# Fitting a minibinder to a small fungal protein

The starting design is a 93-residue minibinder that lays its strands across a small secreted protein from Sordariomycetes fungi. All structures and binding outcomes here are computed predictions, not assay results.

Target: MRYSPLILAGLVSFASAAPAARVSRAADGEDVPQWTIESMKRECDAADTSCAWSFGIQNNRVAGAAAVPCNFTVVAGEKPASQTDVAGIQCDFFTVSGGWSGQFGPDAGFTTLSIANFDTKLIAYPAYTDKELAGGQVVVPDRSYQPQPF

Starting design: EKLIELEQTIEIKYKGKPKDVKVTVKKEIEPGEFTSFDAKIEDDDGEEIPAHLFLDYLEDDDNFVLSLALPEEDGIVPYTTSGNPHASMTFFR

Co-folded model of the target and the binder:
């Protein structure tokens, strides 16, 4: 089972010298974001019983490579399809999972995707609001992410 | 099934201001799984900030990745901790 939603985490409090994961060196040009999520779309039926996700994953550091297509359908269970988590989707060499949150209120729902390449050990977490995905519209402009090693 | 306990400080941009936030996670999760949940994190002034956490337990190398999602002007922005072999520490029950 990919998901084990045992207990909603409570208050988080901590004091630690954890490393900051963000490094960008725009001055050298080597920090061009490596992955572009192209033509992101989530199209749900009117009853929110099924949502079709569609997007491409482009590695901007591989000259001439085509974006990897990623398409999958999420079906409603205990929650509407647009709010149902998905796990372990294989899009060629990428592994994709996703979780929805309404933490910020009913008008601010969003989905975070986990996109991992286990061959290169790189992972990124693109996130999209329900508003920008509404009506199955394609998110414009495309968004790029610098994946992190793991 | 392993109990993951971790504490990490992550630099975020919250309401246009850089902040260090402390994140503590205590979750039972199996290798190769992820879980996501709503939580509150603490900034350096002790204020609680609501956040959504995404915890990936990466079976390869017994690592984990923690992502923290916050609303910003341009949408929801993830902040990710990465590459800490000690942070993937496995707590046996």
């Amino acid at each position: 089972m990919r998901y084990s939603p045992l207990i909603l985490a409570g208050l988080v409090s901590f004091a630690s010298a954890a490393p900051a994961a963000r490094v960008s060196r725009a001055a050298d040009g080597e920090d061009v974001p490596q992955w572009t999520i192209e033509s992101m779309k989530r199209e749900c039926d009117a009853a929110d019983t099924s949502c079709a996700w569609s997007f491409g994953i482009q590695n901007n550091r591989v000259a001439g490579a085509a974006a990897v297509p990623c398409n999958f359908t999420v079906v409603a269970g205990e929650k509407p399809a647009s709010q149902t988590d998905v796990a372990g989707i294989q899009c060629d060499f990428f592994t994709v999972s996703g979780g929805w949150s309404g933490q910020f209120g009913p008008d601010a729902g969003f989905t975070t995707l986990s996109i991992a390449n286990f061959d290169t050990k790189l992972i990124a977490y693109p996130a999209y609001t329900d508003k920008e995905l509404a009506g199955g519209q394609v998110v414009v402009p495309d968004r790029s992410y610098q994946p992190q090693p793991f | 099934e392993k109990l993951i306990e971790l504490e990490q400080t992550i630099e975020i941009k919250y309401k246009g201001k850089p902040k260090d936030v402390k994140v503590t996670v205590k979750k039972e999760i199996e290798p190769g799984e992820f879980t996501s949940f709503d939580a509150k994190i603490e900034d350096d002034d002790g204020e609680e900030i609501p956040a959504h956490l995404f915890l990936d337990y990466l079976e390869d190398d017994d690592n984990f990745v923690l992502s923290l999602a916050l609303p910003e002007e341009d949408g929801i922005v993830p902040y990710t901790t990465s590459g800490n072999p000690h942070a993937s520490m496995t707590f046996f029950r």

In the middle, binder residues H52 and F54 cover a patch that includes the target's S101, F110, T112 and Y125. On one side, binder P71 meets target F104. On the other, binder L58 rests against target F118 and F150, while binder D60 and D61 form salt bridges with target K121.

Each step edits the working design, meaning the best binder so far.

## Around the target's Y125 and Q103

What do E42Q and P78Y together mean for binding? E42 has no lasting target contact, and P78 lies against the target's Y125.

Predicted binding is reduced, and both edits are dropped. The variant cannot be placed reliably, so its contacts are unknown. A bulky tyrosine may crowd the interface, though either edit could be responsible.

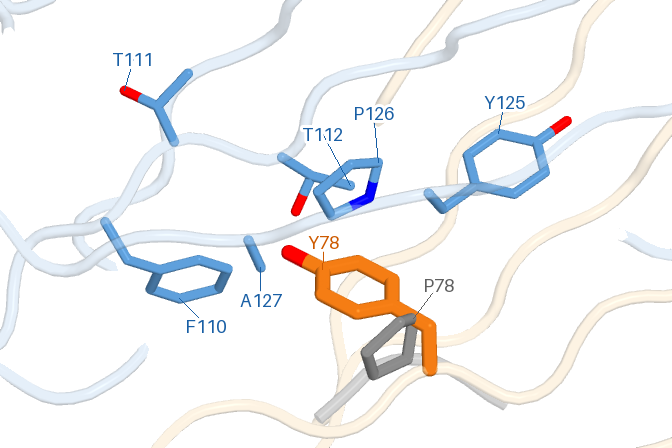
P78Y overlaid on the earlier pose, with the old side chain gray, the new one orange, and target residues including F110, T112 and Y125 blue. Throughout, dashed lines are the polar contacts of just the one model drawn; the text goes by what most predictions agree on, which may be fewer bonds.

Does A51L make a worse binder? The alanine only grazes the target's Q103 and F104.

Yes, it is predicted to bind worse, so A51 stays. No dependable pose emerges, perhaps because leucine needs more room than this loop allows.

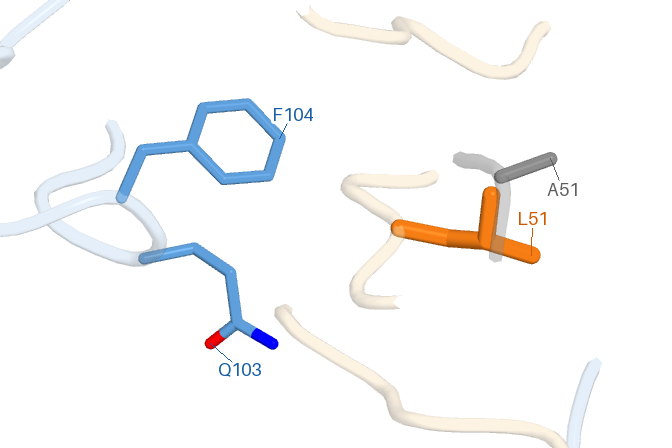
A51L beside target Q103 and F104.

What is the verdict on F37L with S67W? F37 makes no consistent contact, while S67 sits against the target's Y125.

The pair is strongly detrimental to predicted binding and is discarded. Its position on the target is uncertain. Tryptophan could be too large for a space that held serine, but losing F37 might also disturb the binder's fold.

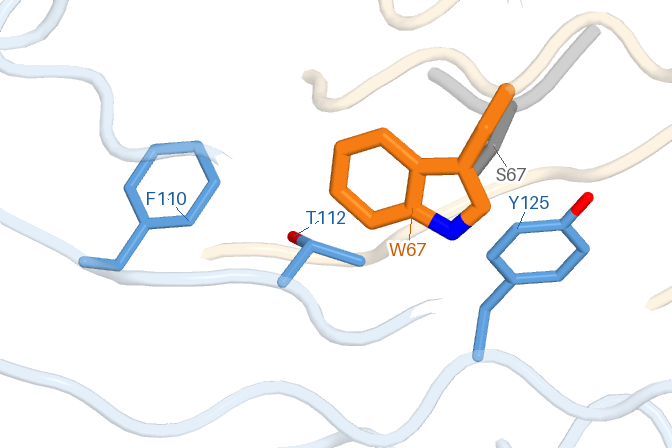
S67W with target F110, T112 and Y125.

## The outskirts and the F150 edge

Is Q8K a favorable change? Q8, in the binder's first strand, has no steady partner on the target.

Yes, the prediction is favorable, and K8 joins the working design. The pose shifts, yet the lysine finds no steady partner either, so the contacts do not explain the gain.

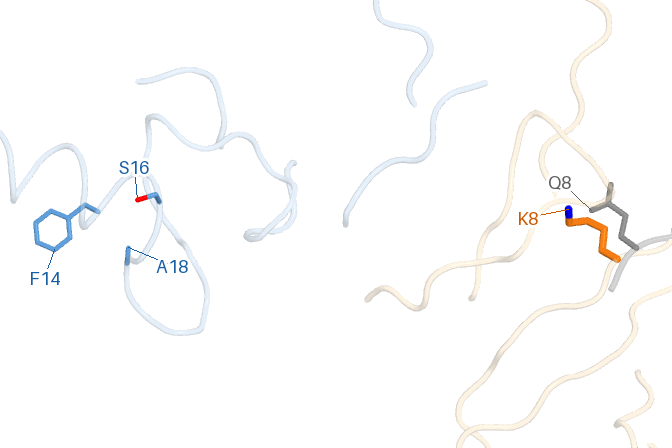
Q8K shown with target F14, S16 and A18.

Would L58V and S82Y tighten or loosen the grip? L58 touches the target's F118 and F150, and S82 hydrogen-bonds to the backbone of target P149.

They are expected to loosen it, and neither is kept. Both new side chains touch F150 in a shifted pose, but V58 misses F118 and the P149 bond disappears. Binder D60 also loses its salt bridge to target K121, and binder I76 leaves target T129. Valine may be too short here, although its effect cannot be separated from the tyrosine's.

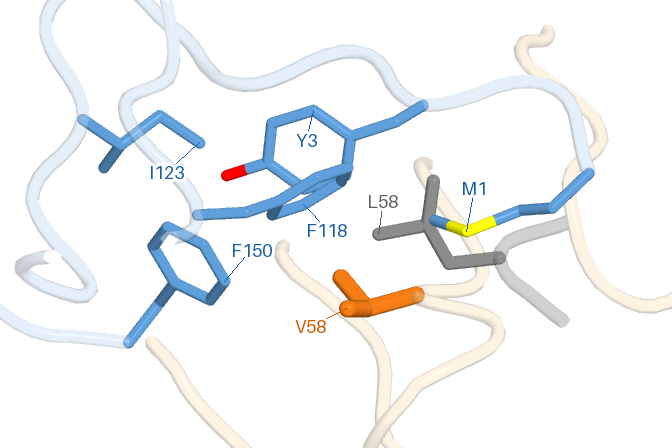
L58V with target residues including F118, I123 and F150.

## The central strands

With A39G and F54T, is binding tightened or loosened? A39 makes a backbone hydrogen bond to the target's Q103, while F54 covers target G98, T112, S114 and Y125.

Tightened, by the look of the prediction, so both carry forward. G39 keeps the backbone bond, and T54 touches only T112. As the pose shifts, binder S36 gains a hydrogen bond to target D85 and binder D61 a salt bridge to target K121, while binder A51 loses its backbone bond to Q103. Smaller residues may let the surfaces settle together better.

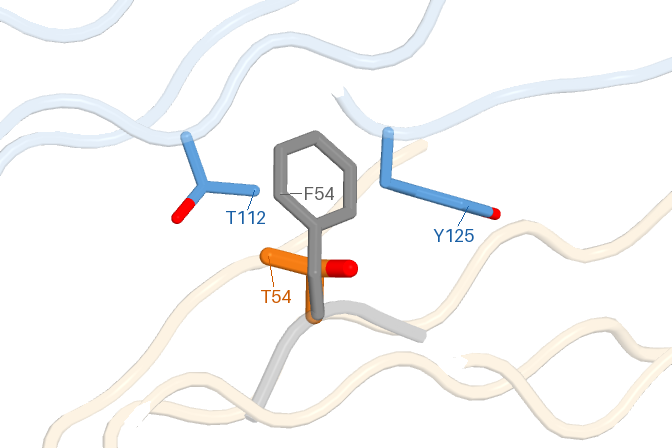
F54T near target T112 and Y125, with the earlier binder overlaid on the variant's pose.

What is the binding consequence of H52F? The histidine lies on the target's S101 and F110 and makes a backbone hydrogen bond to target Q103.

Computed binding is enhanced, and F52 enters the working design. Its ring keeps S101 and F110 and adds target G99, W100 and T112. The pose moves, and Q103 now bonds to binder D38 and A51 instead of positions 39 and 52. A larger, nonpolar ring probably suits this patch, where G99 has no side chain to obstruct it and F110 offers an aromatic neighbor.

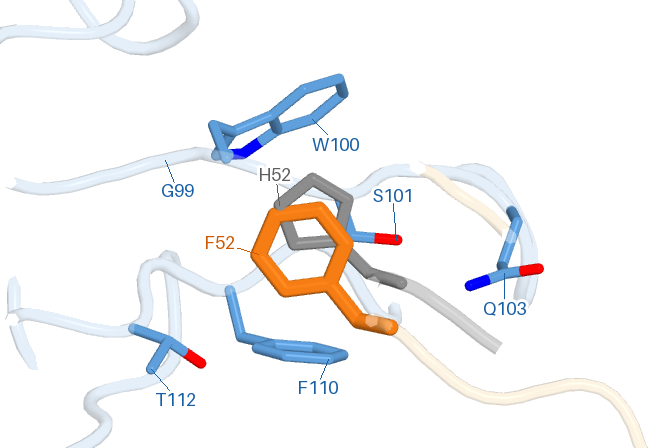
H52F among target G99, W100, S101, Q103, F110 and T112.

## From the target's S97 across to F150

Is the binder worse after F34T and T81S? F34, in a loop, rests on the target's S97, G98 and S114, and T81 just brushes target Q148.

No, it is predicted to bind about the same, and the working design stands. In a shifted pose, T34 keeps only S97, and S81 has no stable contact. Binder T54 trades target T112 for Y125, binder T80 reaches Q148, and the bond to target D85 goes. These gains and losses may cancel.

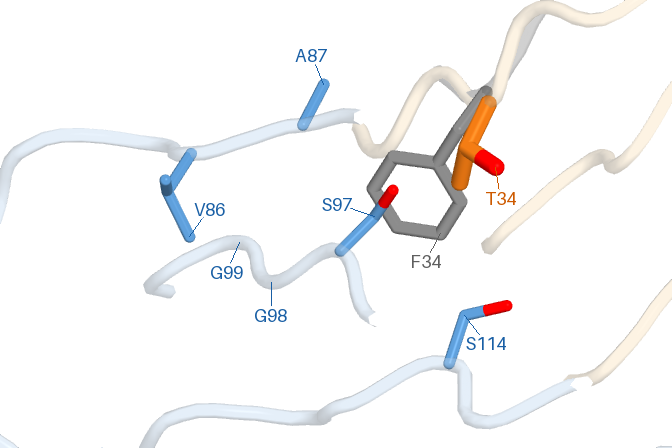
F34T with target residues including S97, G98 and S114.

And the verdict on P50T with S67E? P50 leans on the target's F104, and S67 on its Y125.

The prediction is severely detrimental, so both are rejected. There is no trustworthy pose to inspect. Burying glutamate's charge could be costly, and both larger replacements for S67 have accompanied steep declines, which hints at limited room. Neither was tried alone, however.

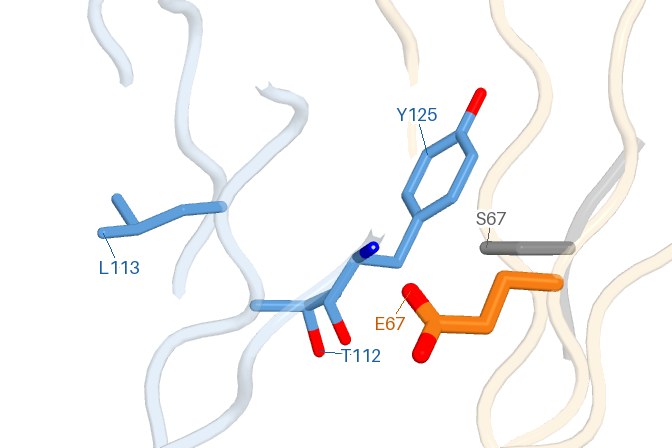
S67E beside target T112, L113 and Y125.

Is F34T favorable when paired with L58F? F34 still contacts the target's S97, G98 and S114, and L58 its F118 and F150.

Yes, the pair favors modelled binding, and both edits are adopted. T34 touches S97 and hydrogen-bonds to S114, while F58 lies against both phenylalanines. Binder T54 and T80 rearrange as they did with F34T before, and binder D56 gains packing against target Y125. The earlier neutral pairing makes the aromatic cluster around F58 a plausible source of the gain, but the new hydrogen bond may contribute.

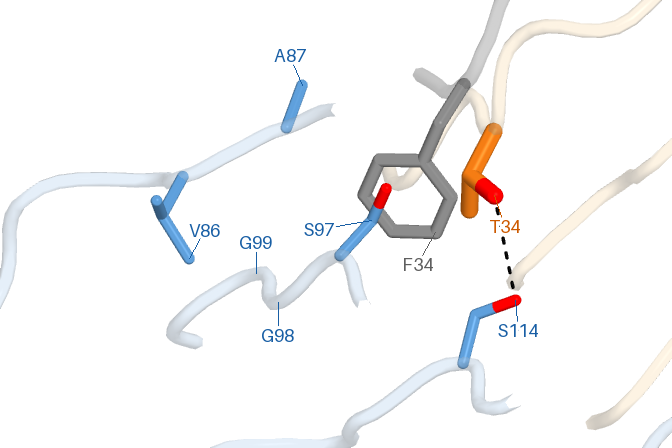
F34T near target residues including V86, S97 and S114.

## The binder's sixth strand

Would S82G tighten or loosen the hold? In the current working design, S82 has no regular target contact.

It is predicted to loosen it, so serine remains. G82 skims target Q148, while binder T34 loses target S114 and binder V65 loses a backbone hydrogen bond to target Y125. Glycine's flexibility may unsettle the strand, with effects felt farther away.

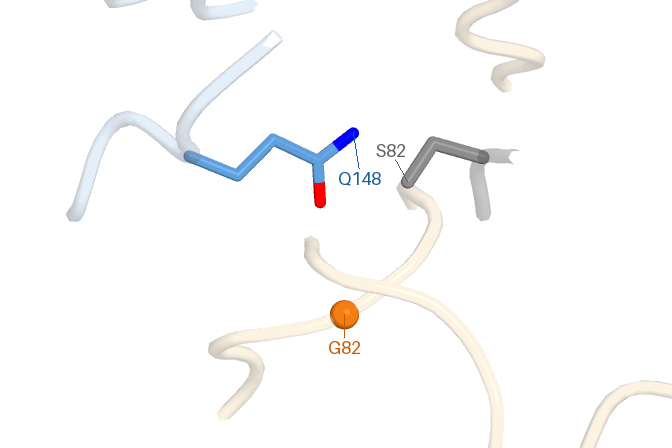
S82G near target Q148, with the earlier binder overlaid on the variant's pose.

With V77P, is binding tighter or looser? V77 makes no persistent contact with the target.

Looser, going by the prediction, and the edit is set aside. The pose changes, with P77 reaching target T129 and binder P78 reaching target F110, but the same bonds from T34 and V65 vanish. Proline lacks a backbone NH and may distort the strand, outweighing the added packing.

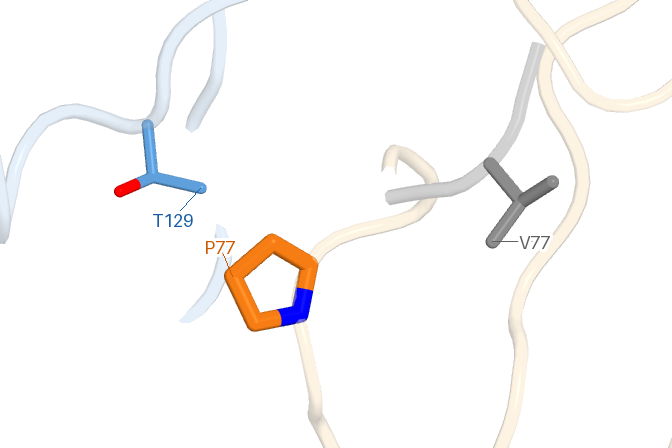
V77P near target T129, with the earlier binder overlaid on the variant's pose.

## Around the target's F110

How do D38P and F52M affect binding? D38 hydrogen-bonds to the target's S101 and Q103, and F52 covers its G99, W100, S101, F110 and T112.

Predicted binding is greatly reduced, and neither edit survives. P38 hardly reaches Q103, and M52 touches S101, Q103 and F110 but gives up the rest. Binder D56 also loses its hydrogen bond to target S114. Removing a polar anchor and a broad ring together probably undermines the center.

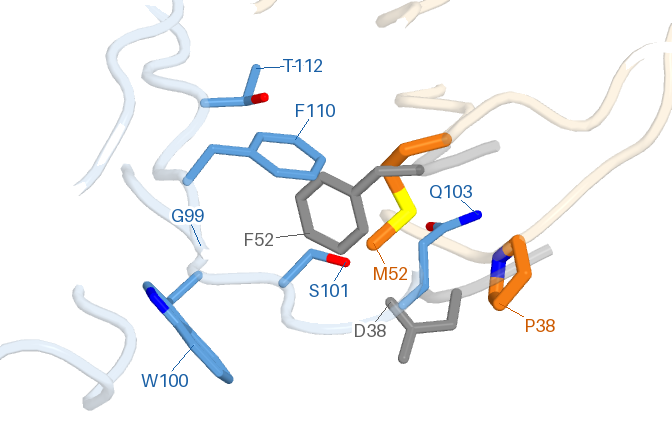
F52M and D38P with target residues including G99, S101, Q103 and F110.

Do I29V and A69T leave a worse binder? I29 has no settled target contact, and A69 touches the target's F110.

No, the variant is predicted to bind better and becomes the working design. V29 still lacks a partner. T69 keeps F110 and adds a hydrogen bond to target T112, although binder D56 loses its bond to target S114. Threonine's methyl and hydroxyl seem well matched to this mixed surface, but I29V could also help.

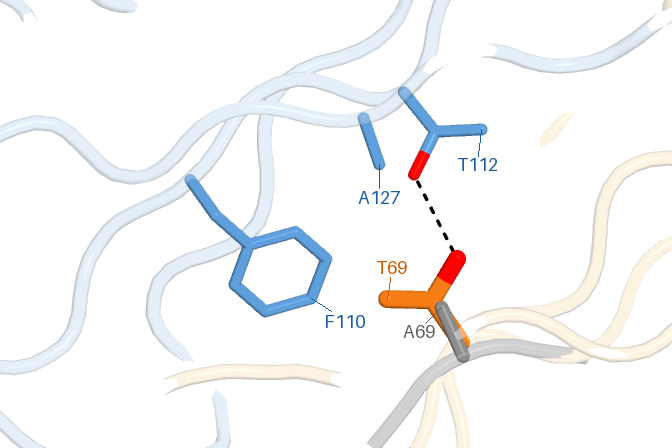
A69T near target F110, T112 and A127, with the earlier binder overlaid on the variant's pose.

What verdict do N63D and P71F earn? N63 lightly touches the target's F150, and P71 sits on its F104.

They are detrimental to computed binding and are left out. D63 has no steady contact, while F71 reaches target F104, A108 and F110, and the D56 bond to S114 returns. These contacts do not readily explain the decline, though the pose shifts and may fit less well overall.

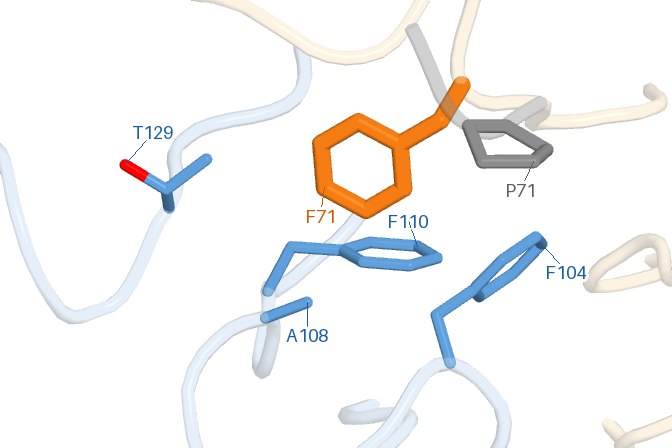
P71F with target F104, A108, F110 and T129.

## The whole interface

The best design carries Q8K, I29V, F34T, A39G, H52F, F54T, L58F and A69T, and is predicted to bind far better than the start, with a confidently modelled interface.

Final design: EKLIELEKTIEIKYKGKPKDVKVTVKKEVEPGETTSFDGKIEDDDGEEIPAFLTLDYFEDDDNFVLSLTLPEEDGIVPYTTSGNPHASMTFFR

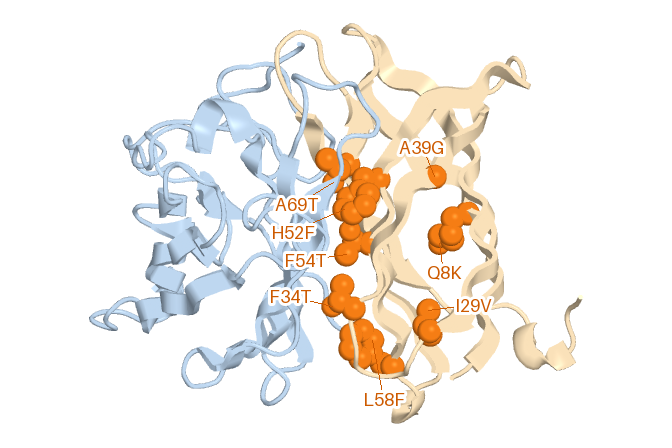
The final complex, with the target pale blue, the binder pale orange, and side chains that differ from the start as orange spheres.

The predictions favor aromatic rings at two binder sites: F52 over the target's G99 and F110, and F58 against its F118 and F150. Of these, only F52 was tested alone.

Elsewhere they favor compact side chains, on the evidence of paired edits. Binder T54 and S67 lie against target Y125, while binder T34 and T69 hydrogen-bond to target S114 and T112, respectively. The best design also retains aspartates at binder positions 38, 56 and 61, which engage target S101 and Q103, Y125, and K121 in turn. Nonpolar packing comes from binder P50 and P71 on target F104, along with binder V65 and I76.

The predictions disfavor leucine at binder position 51, proline at 77 and glycine at 82. More tentatively, they argue against bulk at 67, 71 or 78, shortening 58, and replacing D38 and F52. Extra contact alone does not ensure better predicted binding: this target appears to prefer rings where it has room for them, with small side chains on undisturbed strands in between.